A glutamate in a loop of the target, a carrier domain-containing protein from Actinomycetes, distinguished the binding site: its backbone was hydrogen-bonded to the backbone of the starting nanobody's CDR3. Nearby lay a hydrophobic patch flanked by acidic residues.

Target sequence: MTAGSGLPEQSEIELWLLGRLAFYLQCSEDDIDPGAPLAEMGMDSVYAVTLAGDIEDAYSLEVDPTLAWDYPTARAIAGFLHGNLTAAAVEDVR

Starting nanobody: DVQLVESGGGLVHPGGSLRLSCAASGRTRNIFSMGWFRQAPGKDREFVAAILWIGGITYYADSVQGRFTISRDNDKNSVYLQMNSLKPEDTAVYYCAAKKLSLSGGPGTTYRYWGRGTQVTVSS

Folding the sequences together gives this model.
């Protein structure tokens, strides 16, 4: 099995998020629409804080625990993370 | 906060090798990357190499590509710079640096944590 090297693609982040959500909600990843609002799937503030912590551990960064209010779907969160990870990966001369 | 301690500097002849180490301590959770910068007398500080925690991606300045290798210890907050084929122009104080990435302020990031530096001198 080949593990991806380098930065994760947005689709990889989305799949990882679906896995975390499936775990919290005790359902299959296949049951989760990445475009559906998380609040409509039964996500509460405890799970939102837990998701933020899981993101911080997985991607070695800090996020606001209110992330899911600004980016209320798995797809939106994945896009936000991917864009910021790729921008941050190019360290310049400071 | 994060404290960075460099070691491994010294005096070597051209063509020689040195290995620099940097240990991070303190609030090291969520370090996004660590790297090395250097500053020769009378010159601006310049980027040398960096390694990202996610994916282990490495970056090098053109002037050191192929001669220097950055690595990290996965079980420790330490990075290493193996410097081979050293040249007089590599003479500088080498600084370890670290950055954390916070997504509440947008994409701009800088190295915010710096060591005190270690001298590397390449001379006949």
């Amino acid at each position: 099995m080949t593990a991806g090297s380098g930065l994760p693609e947005q689709s990889e982040i989305e799949l990882w998020l679906l896995g975390r959500l499936a775990f919290y909600l005790q359902c299959s990843e296949d049951d989760i629409d990445p475009g559906a609002p998380l609040a409509e799937m039964g996500m509460d503030s405890v799970y939102a804080v837990t998701l933020a912590g899981d993101i911080e551990d997985a991607y070695s960064l800090e996020v606001d625990p209110t992330l899911a209010w600004d980016y209320p779907t798995a797809r939106a969160i994945a896009g936000f993370l991917h864009g910021n990870l790729t921008a941050a990966a190019v360290e310049d001369v400071r | 906060d994060v404290q960075l301690v460099e070691s491994g500097g010294g005096l070597v002849h051209p063509g020689g090798s040195l290995r620099l180490s940097c240990a991070a301590s303190g609030r090291t959770r969520n370090i996004f990357s660590m790297g090395w910068f250097r500053q020769a007398p009378g010159k601006d500080r310049e980027f040398v190499a960096a390694i990202l925690w996610i994916g282990g991606i490495t970056y090098y300045a053109d002037s050191v590509q192929g001669r220097f290798t950055i690595s990290r210890d996965n079980d420790k907050n330490s990075v290493y710079l193996q410097m081979n084929s050293l040249k007089p122009e590599d003479t500088a104080v080498y600084y370890c640096a670290a950055k954390k990435l916070s997504l509440s302020g947008g994409p701009g990031t800088t190295y915010r944590y710096w060591g005190r530096g270690t001298q590397v001198t390449v001379s006949s």

All structures and binding changes described here were predicted by computation, and none was observed experimentally. Residues are numbered sequentially along each chain, not by an antibody convention, and every swap was made in the binder, on the best design so far.

The first design combined F32M in CDR1 with Y111N in CDR3. F32 had rested on target L85, A88 and A89, and Y111 on target E91. The pair was expected to weaken the complex greatly. The variant could not be placed reliably on the target, and neither swap could be blamed alone.

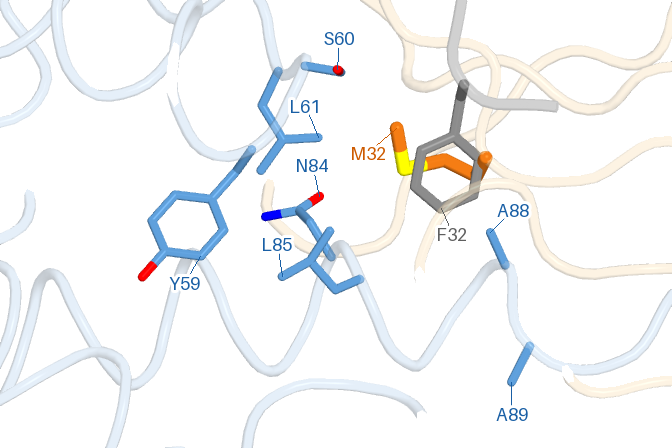
F32M near target L85, A88 and A89, with the old side chain gray, the new one orange and target residues blue. Dashes in these pictures mark polar contacts in a single prediction; the text follows the consensus of the predictions, so the two can differ.

F32L changed only the phenylalanine on that patch. Relative to the start, predicted affinity fell sharply, and no dependable binding arrangement emerged. Leucine is also hydrophobic, so the ring's size and flat shape probably mattered.

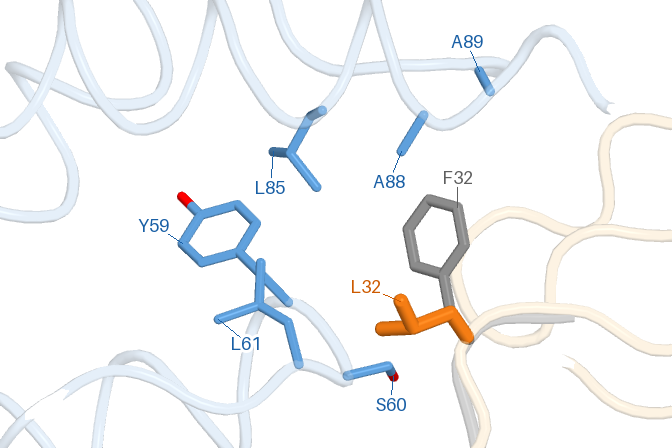
F32L beside target L85, A88 and A89.

L103F enlarged a CDR3 leucine that sat among target L61, V63, F80 and N84 and bonded to the backbone of the loop glutamate, E62. Modelled affinity was much reduced, leaving the binder's position uncertain. The pocket may have been too tight for a ring.

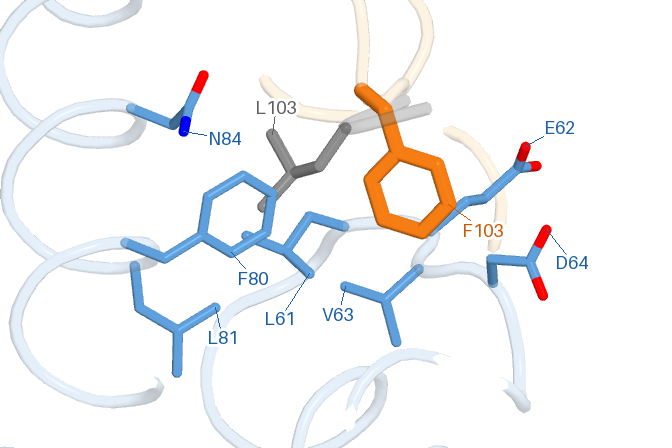
L103F among target L61, V63, F80 and N84.

K99R replaced a CDR3 lysine that hydrogen-bonded to the target's A88 backbone and formed a salt bridge with its E91. The computed effect was roughly neutral, and lysine was retained. Arginine kept the hydrogen bond and bridged to target D92 instead, suggesting that either positive side chain could serve.

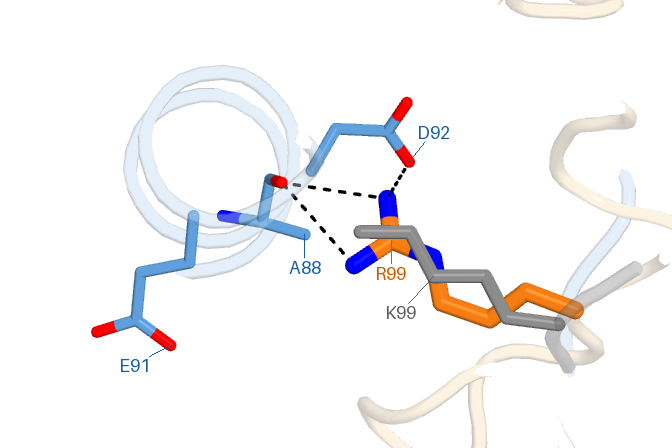
K99R with target A88, E91 and D92.

L52R put a charge in CDR2, where leucine had lain against target A89. With this swap, binding was predicted to weaken greatly. No trustworthy structure resulted, but a long, charged side chain plausibly suited the small nonpolar contact poorly.

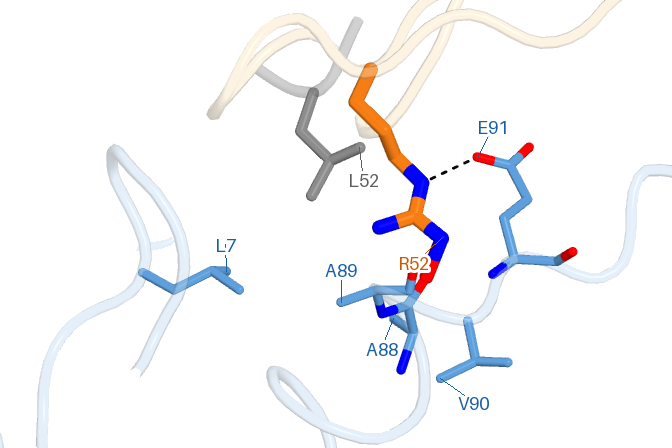
L52R near target L7 and A89.

I31N altered a CDR1 isoleucine that only grazed target S60. It left the nanobody a far weaker predicted binder, with no settled placement. So slight a contact did not explain the loss.

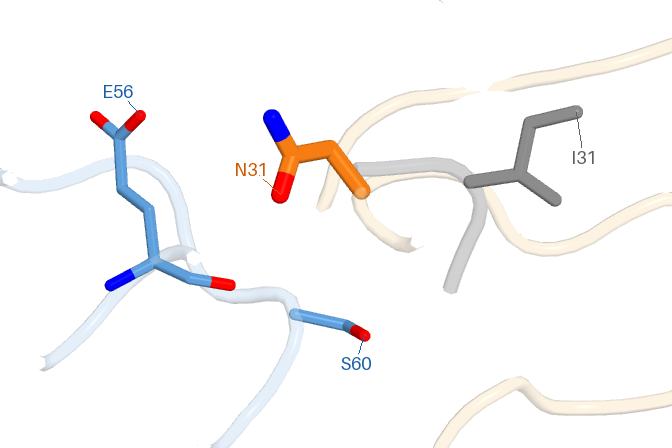
I31N near target E56 and S60.

Y59N and S102G were tried together. The binder's Y59, in CDR2, had hydrogen-bonded to the target's A89 backbone, while S102 in CDR3 brushed target E62. A much weaker complex was expected, and its geometry was unresolved. A shorter reach at 59 or a more flexible CDR3 could have been responsible.

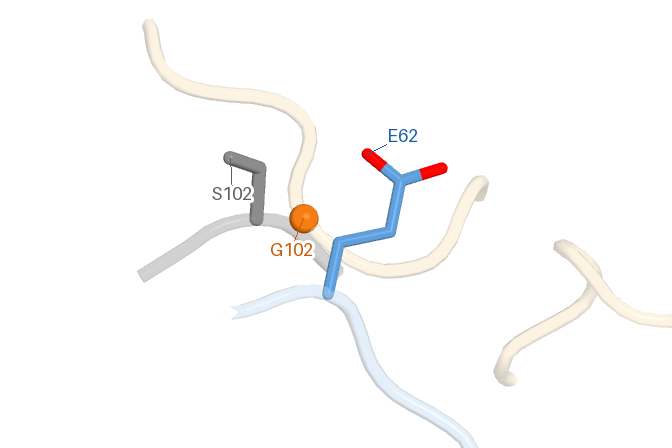
S102G beside target E62.

K99M removed the charged group that engaged target A88 and E91. Computed affinity dropped far below that of the start, and no reliable complex was found. Since arginine had been tolerated and methionine is close to lysine in size, the position appeared to need a positive hydrogen-bond donor.

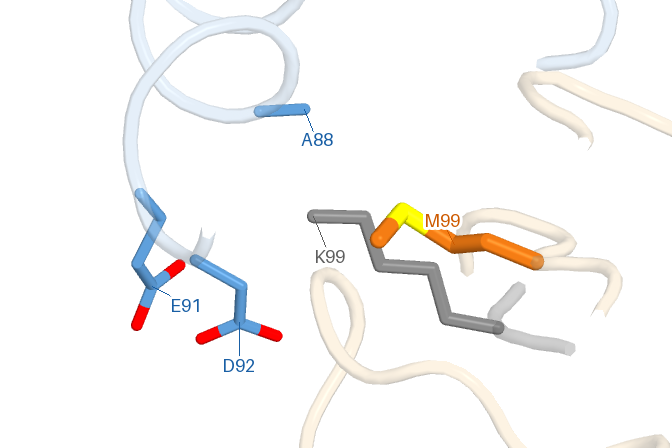
K99M with target A88, E91 and D92.

Y111M replaced the CDR3 tyrosine lying against target E91. Predicted affinity improved greatly, making this the best design so far. Methionine made no lasting target contact, but binder K99 gained a salt bridge to target D92. Binder I54 moved from target P8 to L85, and binder Y59 traded its hydrogen bond for packing against target V93. The benefit seemed indirect, perhaps because removing the ring let the interface resettle.

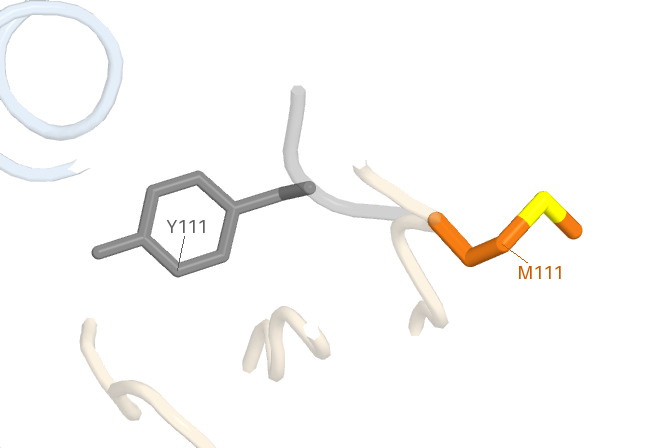
Y111M, with no target residue close enough to be drawn.

With M111 carried forward, K99Y was paired with G108T in CDR3. K99 had engaged target A88, E91 and D92, and the G108 backbone had bonded to target N84. The computed effect was strongly unfavorable, with no clear docking arrangement. Loss of charge would fit the K99M result, although threonine might also have strained a turn that relied on glycine.

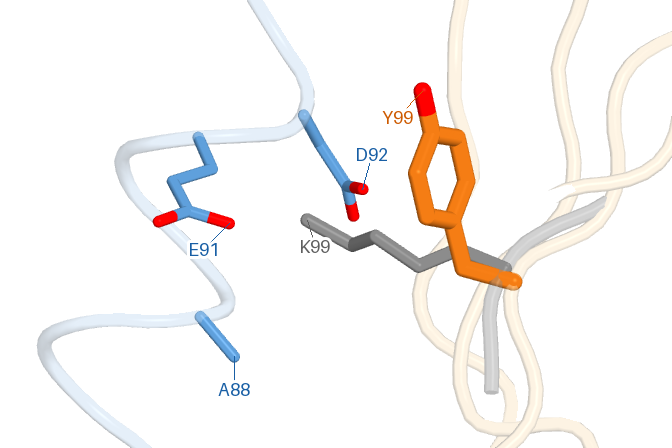
K99Y with target A88, E91 and D92.

P107V exchanged a CDR3 proline that lightly touched target N84. Binding was predicted to strengthen, and the swap was kept. Valine merely skimmed target F80, but binder L101 now packed against target N84, while binder S104 and the G106 backbone hydrogen-bonded to target D64 and D70, respectively. Releasing proline's backbone constraint probably let the loop fit more closely.

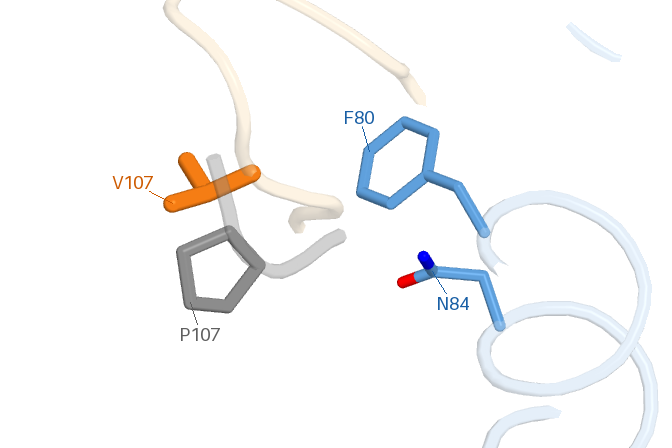
P107V near target F80 and N84.

The next design joined N30G to F32L in CDR1. N30 had packed against target L61 and bonded to its backbone, while F32 covered target L85, A88 and A89. The result was a much weaker predicted binder than the best design so far. Glycine made only glancing contacts, and leucine reached just A88. That reduced coverage fitted the earlier F32L result, though glycine may have added to the loss.

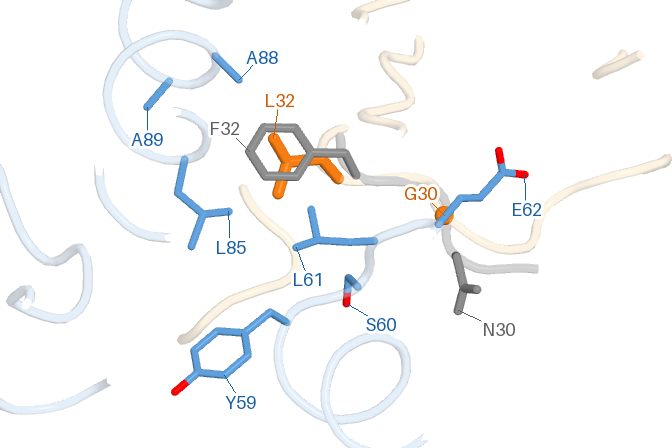
F32L and N30G near target L61, E62, L85, A88 and A89.

N30R and S102I changed the same asparagine on target L61 and the serine at the edge of target E62. They were expected to strengthen the complex, and both were carried forward. Arginine lay along target L61 and E62 and formed salt bridges with E56 and D57, while binder R29 lost its own bridge to D57. Isoleucine packed against target E62. Charge pairing and added packing were both plausible causes, and could not be separated.

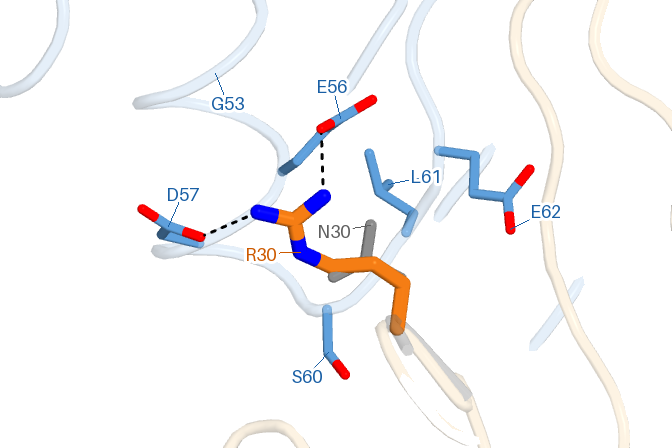
N30R with target E56, D57, L61 and E62.

L52K revisited the CDR2 leucine on target A89. Relative to the best design so far, modelled affinity was lowered. Lysine bonded to the target's G6 backbone instead, and binder F32, F47 and I54 lost their packing against target A89, V93 and L7, respectively, although I54 gained target S60. As with arginine, a charged side chain seemed a poor substitute in this nonpolar cluster.

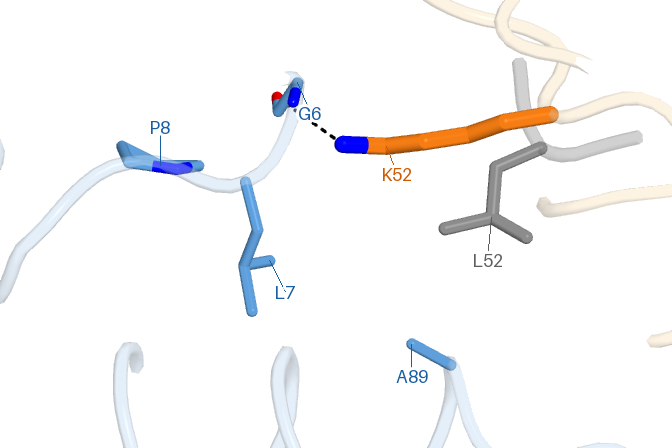
L52K near target G6, L7 and A89.

F32L was then combined with V107I, altering the ring on target L85, A88 and A89 and the valine that skimmed target F80. Predicted affinity was greatly reduced, and the binder could not be positioned with confidence. F32L had been damaging alone, so little could be inferred about isoleucine.

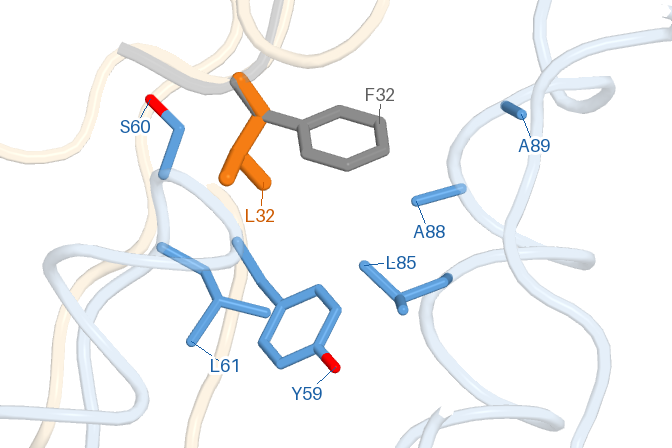
F32L near target L61, L85, A88 and A89.

R30G and S33L, both in CDR1, replaced the arginine bridging target E56 and D57 and a serine with no persistent target contact. The computed effect was strongly unfavorable. Leucine reached target D92 and binder R29 regained target D57, but glycine scarcely met the target, and binder I31 lost its backbone bond to target S60. Losing arginine's contacts was a likely cost, although added bulk at 33 could also have contributed.

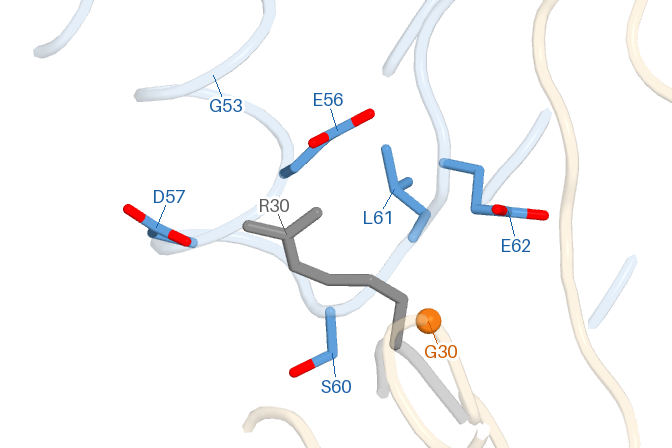
R30G with target E56, D57, S60 and L61.

The best design overall carried N30R, S102I, P107V and Y111M, and was predicted to bind far better than the start.

Final sequence: DVQLVESGGGLVHPGGSLRLSCAASGRTRRIFSMGWFRQAPGKDREFVAAILWIGGITYYADSVQGRFTISRDNDKNSVYLQMNSLKPEDTAVYYCAAKKLILSGGVGTTMRYWGRGTQVTVSS

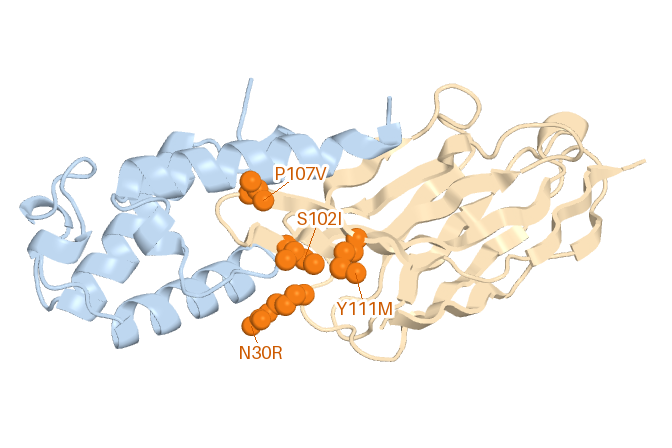
The final complex, with the target pale blue, the binder pale orange and side chains that differ from the start as orange spheres.

The predictions favored a closely fitted hydrophobic center: phenylalanine at binder position 32 over target L85, A88 and A89, leucine at 52 against target A89, and leucine at 103 among target L61, V63, F80 and N84. Around it, they favored positive side chains facing the target's acids, with lysine or arginine at 99 near E91 and D92, and arginine at 30 near E56 and D57, a gain seen only together with isoleucine at 102. The CDR3 backbone bonded to target E62, D64, D70 and Y71, and this loop fared better with valine than proline at 107 and with methionine than tyrosine at 111, though neither made much contact itself. The predictions argued against shrinking binder residue 32, enlarging 103, placing a positive charge at 52, removing the charge at 99, or exchanging the lightly engaged isoleucine at 31 for asparagine.